# Designing an antibody Fv against a CsbD-like protein

The target is a CsbD-like domain-containing protein from unclassified Acidobacteriota.

Target sequence: MNNDILKGKWNQIKGDVRGWWSNLTDDDIQRIQGDQEKFIGVLQERYGYGREKAEQELTEFLNTPENQRHRRRAS

Starting Fv, numbered sequentially along each chain: VH: QVQLQESGPGLVQPSQSLSITCTVSGFSLENYWVHWVRQSPGKGLEWLGVITRGGITAYNAAFISRLSISKDNSKSQVFFKMNSLQTNDTAIYFCVRLPQSYDYNSYWGQGTLVTVSA VL: DVLMTQTPLSLPVSLGDQASISCRSSQTIDPGFILVQFEWYLQKPGQSPKLLIYKVSNRFSGVPDRFSGSGSGTDFTLKISRVEAADLGVYYCFQSLFMEFTFGGGTKLEIK

Predicted complex (target, then binder):
């Protein structure tokens, strides 16, 4: 139950995920399925983040308004 | 060693704008969010807005039409501007570093009293 | 918009009493979601607010174990098992989700 909110919003945001994290593949994005822990795991795998960094980056993405997400890229 | 310090005008006339500068030390604005909170006898603590480490802002819906927050990372300063003050805006205004994942320390500025009086 | 209703507004006690403070959210709070914050603060007279509890039930470093936080869904509680003079002041719950941040109205813990 801990990520039901993200699952509910997933279809709205998954299109922005590829633009924000260019190293994620379509397969990576599909396997997330709005699961918060899978999202963190994929970010760690593809970007070499530690867990703290992955959580901070995910938090920034999710809090960025949809109309501004196209102007940001993860680093 | 973490400190936030507000600098504001003290007295403001109705309908005028309020500008407060928050100077931070002991941490980088590139790594932490800074919130603005005010406190009044009638309403207690009231969250006003935030600027994220990446510069995204969010505001309390009651204030969004008249409030802007910005920062200059190189100067370690966060800027608060609120337009169209009225007497019920009289409060102590704080800049605040609130808890976030993996760092649950909170640090509050000393607060600056802003009195709105004709 | 999230409304936080905190009760009671004033809680008179004798030293050594148990105290219980309630906070009700207009929306369900899932503390497992990464964007959710739910915290309790104490503001002692003449001081800035200090964090007591984060993520519903975790005591911040240095907070005595006579403070405990609990709750789920929309209803949250702070308990103090034996009130000491250092505990007097105003307690606030605080919640955030999707960059909407809200303090409760406060509860003044004071001597009878």
């Amino acid at each position: 139950m801990n990520n039901d909110i993200l699952k509910g919003k997933w279809n709205q945001i998954k299109g922005d995920v590829r633009g924000w994290w260019s190293n994620l593949t379509d397969d990576d994005i599909q396997r997330i399925q709005g699961d918060q822990e899978k999202f963190i795991g994929v970010l760690q795998e593809r970007y070499g983040y530690g867990r703290e960094k992955a959580e901070q980056e995910l938090t920034e993405f999710l809090n960025t308004p949809e109309n501004q997400r196209h102007r940001r890229r993860a680093s | 060693q973490v400190q936030l310090q507000e600098s504001g005008p003290g007295l403001v006339q109705p309908s005028q704008s309020l500008s407060i500068t928050c100077t931070v030390s002991g941490f980088s604005l590139e790594n932490y969010w800074v919130h603005w909170v005010r406190q009044s006898p009638g309403k207690g603590l009231e969250w006003l807005g935030v600027i994220t480490r990446g510069g995204i802002t969010a505001y309390n819906a009651a204030f969004i039409s008249r409030l802007s927050i910005s920062k200059d990372n190189s100067k370690s300063q966060v800027f608060f501007k609120m337009n169209s003050l009225q007497t019920n805006d009289t409060a102590i205004y704080f800049c605040v570093r609130l808890p976030q994942s993996y760092d649950y320390n909170s640090y509050w500025g000393q607060g600056t009293l802003v009195t709105v009086s004709a | 918009d999230v409304l936080m209703t905190q009760t009671p507004l004033s809680l008179p006690v004798s030293l050594g009493d148990q105290a219980s403070i309630s906070c009700r959210s207009s929306q369900t709070i899932d503390p497992g979601f990464i964007l959710v914050q739910f915290e309790w603060y104490l503001q002692k007279p003449g001081q800035s607010p200090k964090l007591l509890i984060y993520k519903v039930s975790n005591r911040f470093s240095g907070v005595p174990d006579r403070f405990s936080g609990s709750g789920s869904g929309t209803d949250f509680t702070l308990k103090i098992s034996r009130v000491e003079a250092a505990d007097l002041g105003v307690y606030y719950c605080f919640q955030s989700l999707f960059m909407e941040f809200t303090f409760g109205g406060g509860t003044k813990l004071e001597i009878k």

All structures and outcomes described here are a model's predictions, and none comes from an experiment.

## The VL loops and the target's N-terminal end

Step 1. The starting design is the first reference, meaning the best design so far. Its VL Asp30 rests against target Asn2, and VL Gly32 makes a backbone hydrogen bond to target Gln36. What do VL Asp30Asn and Gly32Ser do?

Result: The variant ranks about the same, so the reference stays. Both contacts survive, and VL Ser32 adds a hydrogen bond to target Asn2. Such a bond may be worth little when water can replace it.

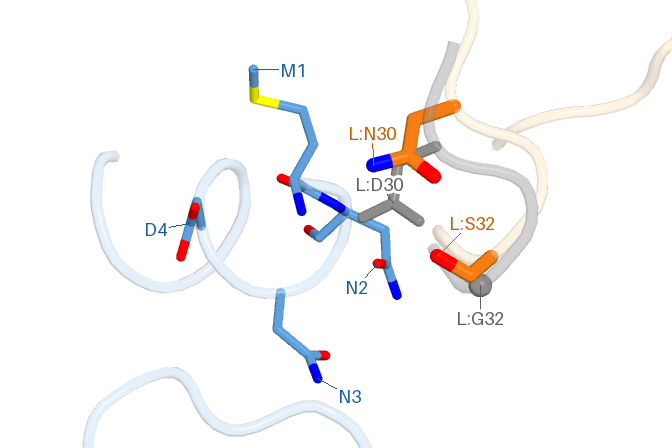
VL Asp30Asn and Gly32Ser beside target Asn2 and Asn3, with old side chains gray, new ones orange and target residues blue. These views use one predicted model apiece and draw its polar contacts as dashes; the description keeps to bonds found in a majority of the models.

Step 2. VL Phe33 lies against target Ile5 and Leu62, and VL Phe98 against target Ile5 and Lys9. How do VL Phe33Trp and Phe98Leu fare?

Result: Predicted affinity falls, and neither is kept. The variant cannot be placed reliably on the target, so there are no new contacts to explain the loss.

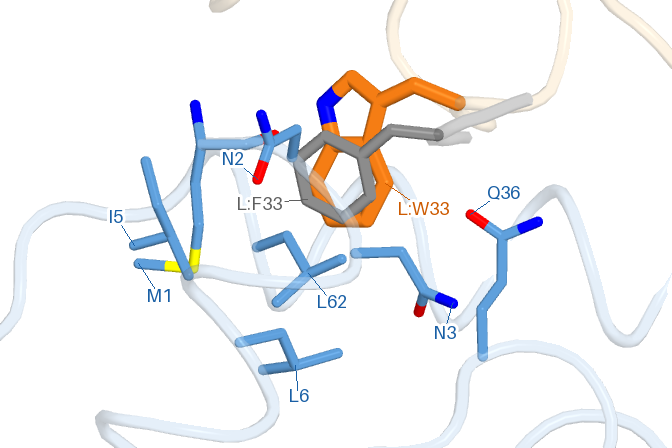
VL Phe33Trp near target Ile5, Leu6 and Leu62.

Step 3. VH Arg53 forms a salt bridge with target Glu57, close to the like charge of target Lys53. VL Leu35 contacts target Thr59, Leu62 and Asn63. What follows from VH Arg53Thr with VL Leu35Ser?

Result: The design ranks far lower and is dropped. Its binding geometry is uncertain. Two short polar side chains plausibly sacrifice both a charge pair and nonpolar contact.

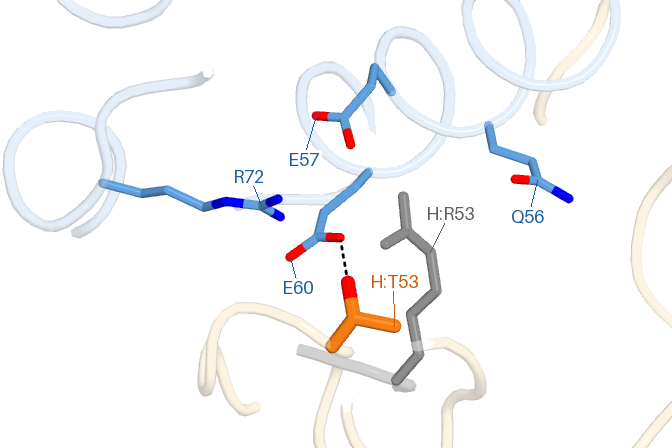
VH Arg53Thr near target Gln56, Glu57 and Glu60.

## The VH loops around target Glu60

Step 4. VH Thr52 and Ile56 only graze the target around Glu60, while VL Gly32 has its backbone bond to target Gln36. What happens with VH Thr52Leu, VH Ile56His and VL Gly32Phe?

Result: Predicted affinity rises, and this becomes the reference. VH Leu52 settles against target Glu60, Asn63 and Thr64, and VH His56 against target Trp20, Thr64 and Gln68. VL Phe32 keeps the backbone bond. VH Trp33 and Arg53 also gain hydrogen bonds to target Glu60, suggesting a closer fit there, though no single substitution can take the credit.

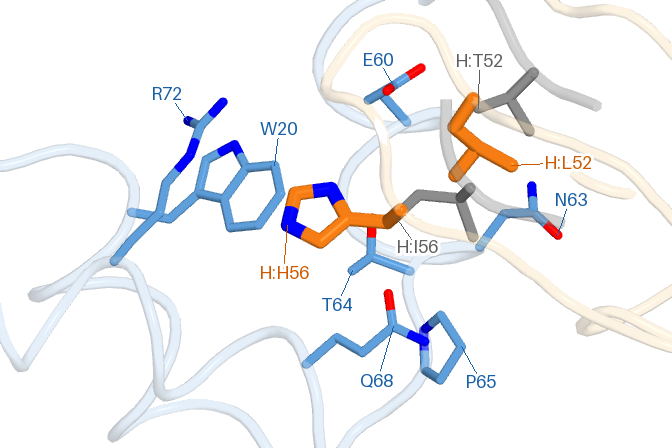
VH Ile56His and Thr52Leu among target Trp20, Glu60, Asn63, Thr64 and Gln68.

Step 5. VH Leu52 covers target Glu60, Asn63 and Thr64, and VL Phe33 now meets target Asn2, Asn3 and Leu6. Where do VH Leu52Ile and VL Phe33Lys leave the design?

Result: It ranks far lower, and the reference stands. No dependable pose emerges. Isoleucine branches closer to the backbone than leucine, and lysine puts a charge where a nonpolar ring sits; either could disturb the fit.

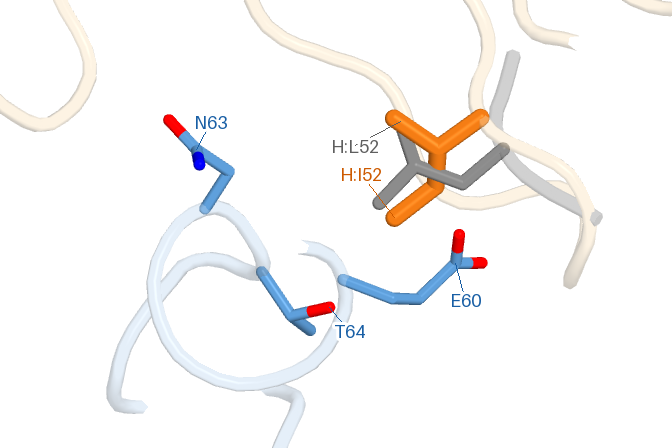
VH Leu52Ile beside target Glu60, Asn63 and Thr64.

Step 6. VH Trp33 lies on target Thr59 and Asn63 and hydrogen-bonds to target Glu60. VH Thr57 makes a backbone bond to target Gln68. What is the effect of VH Trp33His with Thr57Tyr?

Result: Predicted affinity falls, so both are set aside. VH Tyr57 adds contact with target Gln68, but VH His33 finds no lasting partner. The smaller ring probably cannot span the surface that tryptophan covers.

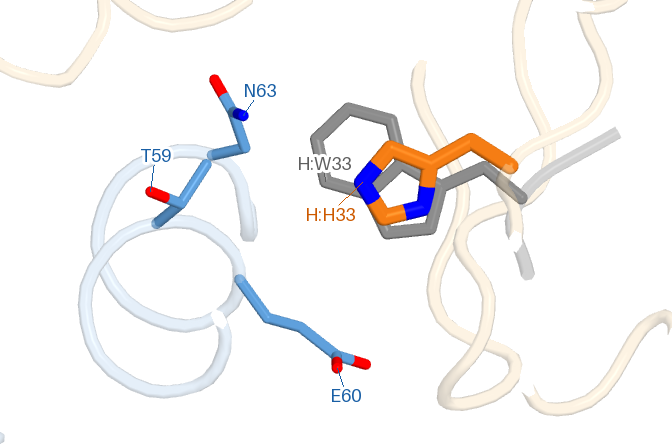
VH Trp33His facing target Thr59, Glu60 and Asn63.

Step 7. VH Trp33 and Leu52 both engage target Glu60 and Asn63. How does the design respond to VH Trp33Phe and Leu52Tyr?

Result: It ranks far lower and is discarded. VH Phe33 only brushes target Glu60, VH Tyr52 retains just target Asn63, and VH Arg53 loses its backbone bond to target Glu60. Phenylalanine lacks tryptophan's hydrogen-bonding NH, and a loosened hold on this glutamate is the likely cost.

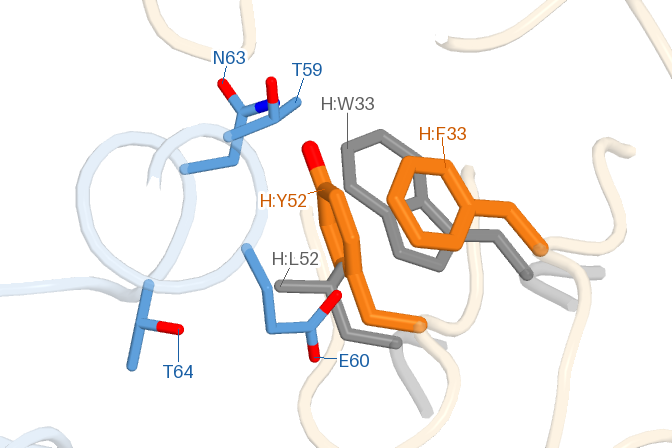
VH Leu52Tyr and Trp33Phe near target Thr59, Glu60, Asn63 and Thr64.

## Along the target's acidic helix

Step 8. VH Arg53 contacts target Gln56 and forms salt bridges with target Glu57 and Glu60, still near target Lys53. VH Tyr102 leans on target Glu52. What comes of VH Arg53Lys and Tyr102Gly?

Result: The pair ranks higher and enters the reference. VH Lys53 keeps the bridge to target Glu57, while VH Gly102 scarcely reaches target Glu52. VH Gln100 and Ser101 gain contact with target Gln56 and Glu55, respectively. Removing the ring may let this loop settle closer, although the lysine could also contribute.

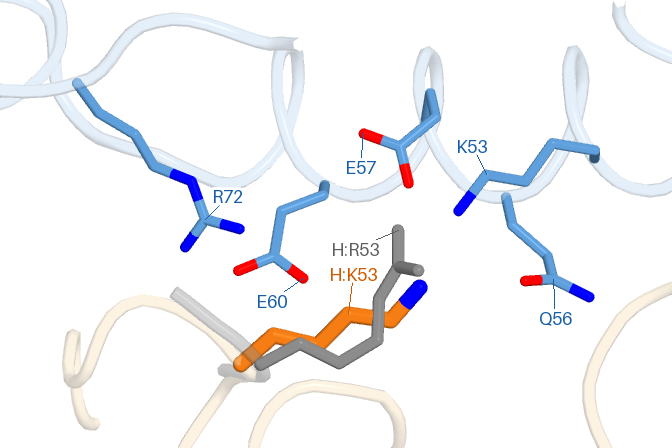
VH Arg53Lys beside target Lys53, Gln56, Glu57 and Glu60.

Step 9. VH Gly54 makes a backbone hydrogen bond to target Glu60, and VH Gly102 skims target Glu52. What do VH Gly54Trp and Gly102Tyr bring?

Result: Predicted affinity falls sharply, and both glycines stay. VH Trp54 reaches target Trp20, Glu60 and Arg72, and VH Tyr102 meets target Glu52 and bonds to target Glu55. However, VH Gln100 loses contact with target Gln56, as does VH Ser101 with target Glu55. The new contacts seem to displace more useful ones.

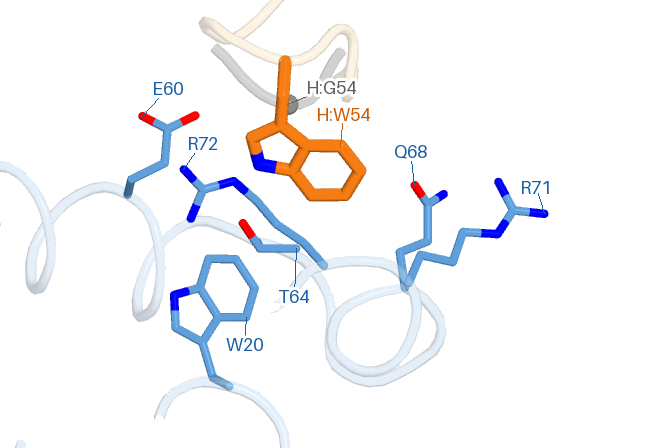
VH Gly54Trp among target Trp20, Glu60 and Arg72.

Step 10. VH His56 touches target Pro65 and Gln68, VH Ser101 hydrogen-bonds to target Glu55 and Gln56, and VL Phe33 touches target Asn2. How do VH His56Tyr, VH Ser101Arg and VL Phe33Val compare?

Result: They rank lower and are not adopted. VH Arg101 gains a salt bridge to target Glu55, and VL Val33 meets target Asn2 and Asn3. But VH Tyr56 misses target Gln68, and VL Asp30 and Leu35 also shed contacts. These losses may outweigh the new charge pair.

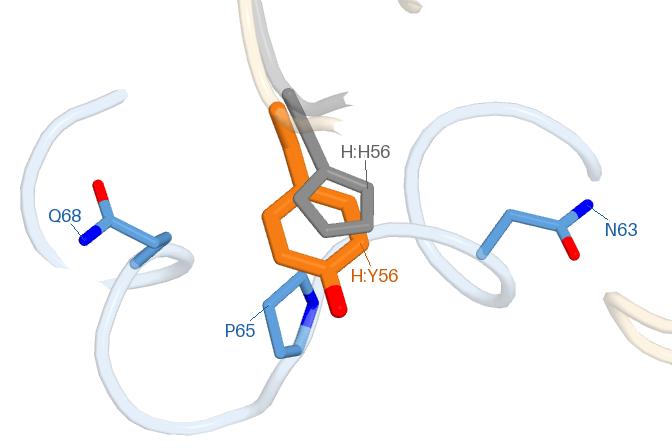
VH His56Tyr near target Asn63, Pro65 and Gln68.

Step 11. VH Lys53 pairs with target Glu57, VH Ser101 bonds to target Glu55, and VL Asp30 rests on target Asn2. What about VH Lys53Asp, VH Ser101Thr and VL Asp30His?

Result: A large fall in predicted affinity leaves the reference unchanged. The pose is too uncertain to read. Repulsion between the new aspartate and target Glu57 and Glu60 is a reasonable guess, though the other substitutions may matter.

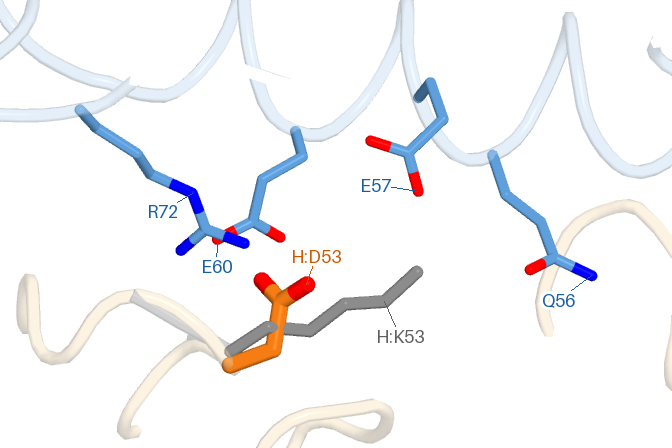
VH Lys53Asp, overlaid on the reference pose, near target Glu57 and Glu60.

Step 12. VH Gly102 hardly meets target Glu52, VL Asp30 touches target Asn2, and VL Leu35 sits on target Thr59 and Leu62. What happens with VH Gly102Ala, VL Asp30Asn and VL Leu35Met?

Result: The variant ranks far lower and is dropped. VH Ala102 contacts target Glu52, while VH Gln100 loses target Gln56. VL Met35 trades target Thr59 for Asn63, and VL Asn30 bonds to the backbone of target Asn2. That asparagine appears tolerated in step 1, so the alanine and methionine are likelier causes.

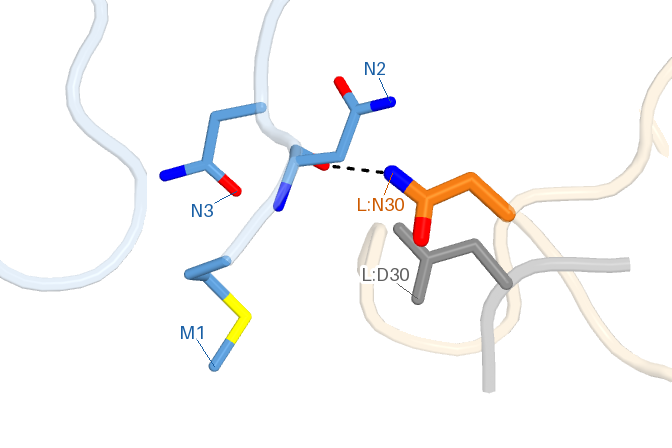
VL Asp30Asn beside target Met1, Asn2 and Asn3.

Step 13. VH Ser101 bonds to target Glu55 and Gln56, and VH Gly102 grazes target Glu52. VL Ile34 nestles among target Gln36, Glu55 and Leu58, with a backbone bond to the glutamine. How do VH Ser101Ala, VH Gly102Tyr and VL Ile34Phe fare?

Result: Predicted affinity falls steeply, and none is retained. The Fv shifts on the target. VH Tyr102 bonds to target Glu55, but VH Ala101 loses the serine's bonds. VL Phe34 touches target Glu55, Leu58 and Thr59, while both it and VL Phe32 lack the backbone bonds to target Gln36. Added bulk may push both loops out of place.

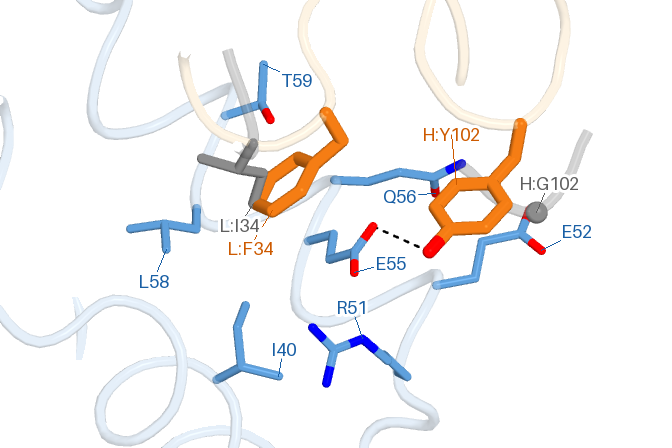
VL Ile34Phe and VH Gly102Tyr near target Glu52, Glu55, Leu58 and Thr59.

## The surface around target Leu62 and Asn63

Step 14. VH His56 contacts target Pro65 and Gln68, and VL Met99 contacts target Asn63. What is the effect of VH His56Val with VL Met99Gln?

Result: Predicted affinity holds roughly level, and the reference remains. VH Val56 keeps the histidine's partners and adds target Thr64, while VL Gln99 hydrogen-bonds to target Asn63 and reaches target Pro65. This region seems to accept varied side chains.

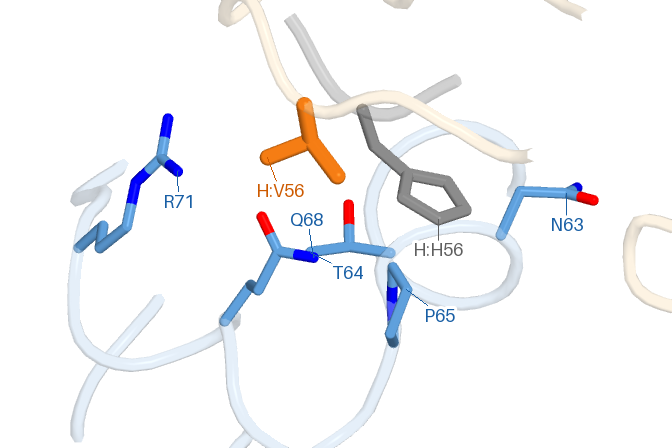
VH His56Val beside target Thr64, Pro65 and Gln68.

Step 15. VH Ala58 has no consistent contact with the target, and VL Leu35 rests on target Thr59 and Leu62. What follows from VH Ala58Ser and VL Leu35Trp?

Result: The design ranks higher and becomes the reference. VL Trp35 lies against target Asp4, Ile5, Leu6, Gln36 and Leu62 and hydrogen-bonds to the backbone of target Asn3. VL Thr28 and Asp30 gain backbone bonds to that same residue. The broad ring plausibly links the target's N-terminal end with its neighbouring helices. VH Ser58 still has no regular partner, though an indirect contribution remains possible.

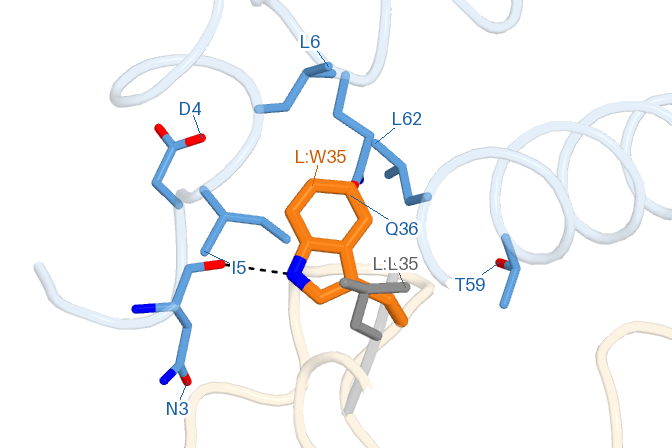
VL Leu35Trp among target Asn3, Ile5, Leu6, Gln36 and Leu62.

Step 16. VH Leu52 covers target Glu60 and Asn63, VH Ser101 bonds to target Glu55, and VL Trp35 fills the patch around target Leu6 and Leu62. Where do VH Leu52His, VH Ser101Thr and VL Trp35Leu lead?

Result: Predicted affinity falls a long way, so the reference stands. The pose moves, and VL Leu35 reaches only target Thr59 and Leu62. VH Thr101 keeps target Gln56 but loses Glu55, VH His52 makes only glancing contact, and VH Trp33 loses its bond to target Glu60. The damage is probably spread across these sites.

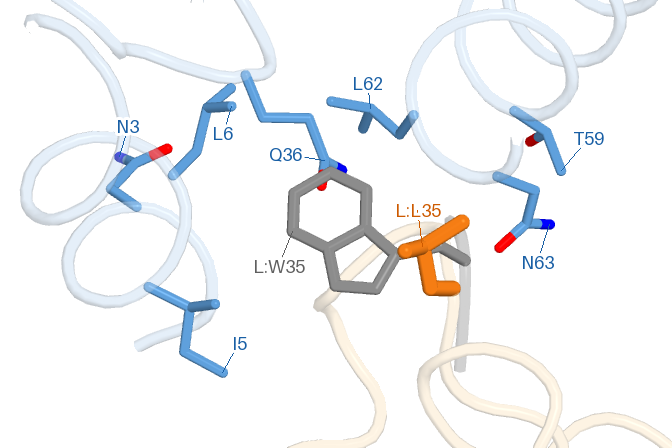
VL Trp35Leu near target Ile5, Leu6, Thr59 and Leu62.

Step 17. VH Leu52 meets target Glu60 and Asn63, VL Ile34 sits among target Gln36, Ile40, Glu55 and Leu58, and VL Met99 touches target Asn63 and Pro65. What do VH Leu52Arg, VL Ile34Phe and VL Met99Ser do?

Result: They rank far lower and are left out. VH Arg52 adds hydrogen bonds to target Asn63, which VL Ser99 only brushes. VL Phe34 keeps the isoleucine's neighbours, but the backbone bonds to target Gln36 vanish as in step 13. The repeat suggests that this ring misaligns the loop.

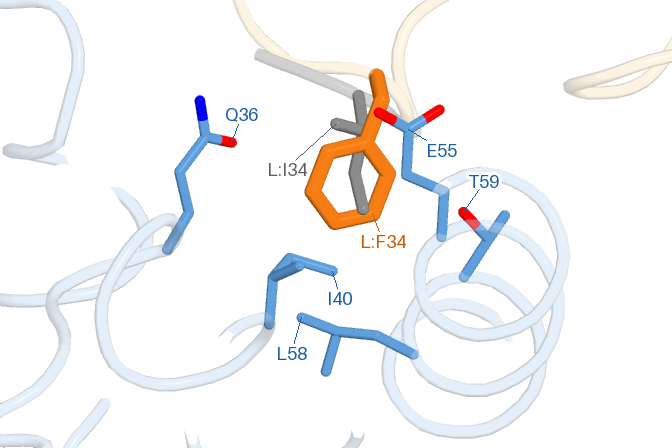
VL Ile34Phe among target Gln36, Ile40, Glu55 and Leu58.

Step 18. VH Leu52 lies against target Glu60 and Asn63, and VL Phe98 against target Ile5 and Leu62. How does the design respond to VH Leu52His and VL Phe98Met?

Result: Predicted affinity falls sharply, and neither is kept. VL Met98 retains target Ile5 but loses Leu62. VH His52 makes little contact, and VH Trp33 loses target Thr59 and Glu60 as in step 16. The leucine may therefore help position that tryptophan.

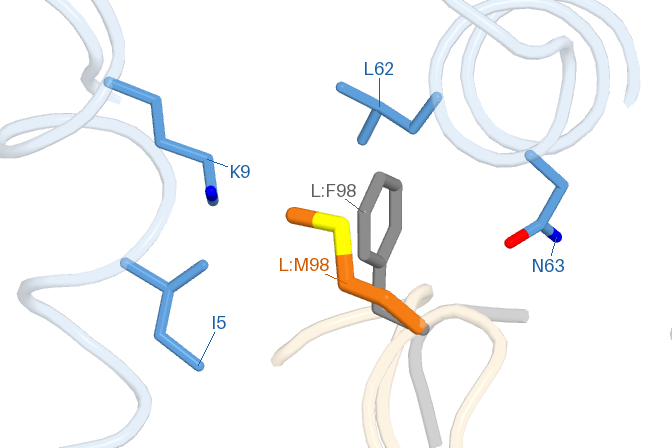
VL Phe98Met near target Ile5, Lys9 and Leu62.

## The interface as a whole

The best design is the one from step 15, which ranks far higher than the start and has a confidently predicted interface. It carries VH Thr52Leu, Arg53Lys, Ile56His, Ala58Ser and Tyr102Gly, together with VL Gly32Phe and Leu35Trp.

Final design: VH: QVQLQESGPGLVQPSQSLSITCTVSGFSLENYWVHWVRQSPGKGLEWLGVILKGGHTSYNAAFISRLSISKDNSKSQVFFKMNSLQTNDTAIYFCVRLPQSGDYNSYWGQGTLVTVSA VL: DVLMTQTPLSLPVSLGDQASISCRSSQTIDPFFIWVQFEWYLQKPGQSPKLLIYKVSNRFSGVPDRFSGSGSGTDFTLKISRVEAADLGVYYCFQSLFMEFTFGGGTKLEIK

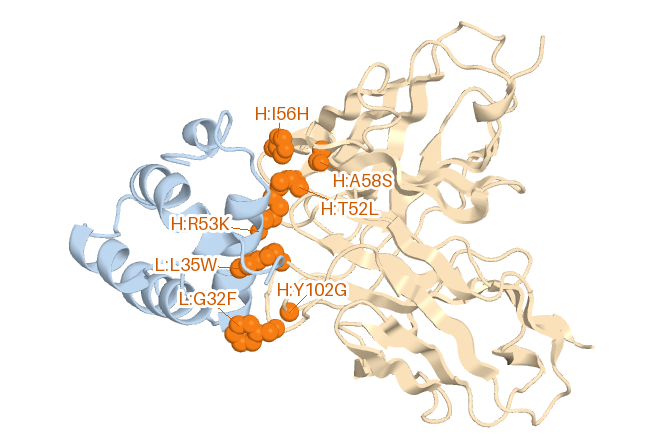
The whole final complex, with the target pale blue, the binder pale orange and side chains that differ from the start as orange spheres.

Every step combines substitutions, so preferences at single positions are inferences. Along the target's acidic helix, the predictions favor VH Trp33 and Leu52 around target Glu60 and Asn63, and a positive side chain at VH 53 facing target Glu57. They also favor a small hydrogen-bonding serine at VH 101 for target Glu55, with glycines at VH 54 and 102, where a close approach seems more useful than added bulk.

On the more nonpolar surface, they favor VL Ile34 against target Ile40 and Leu58, with its backbone bond to target Gln36 intact, and the aromatic VL Trp35 and Phe98 against target Ile5 and Leu62. VL Phe33 is also preferred to the replacements tried, while VH 56 and VL 30, 32 and 99 appear to allow some variation.

The predictions disfavor an acid at VH 53, smaller rings at VH 33, replacing VH Leu52, and phenylalanine at VL 34. Above all, they tend to penalize new contacts that cost the existing hydrogen bonds to target Gln36, Glu55 and Glu60.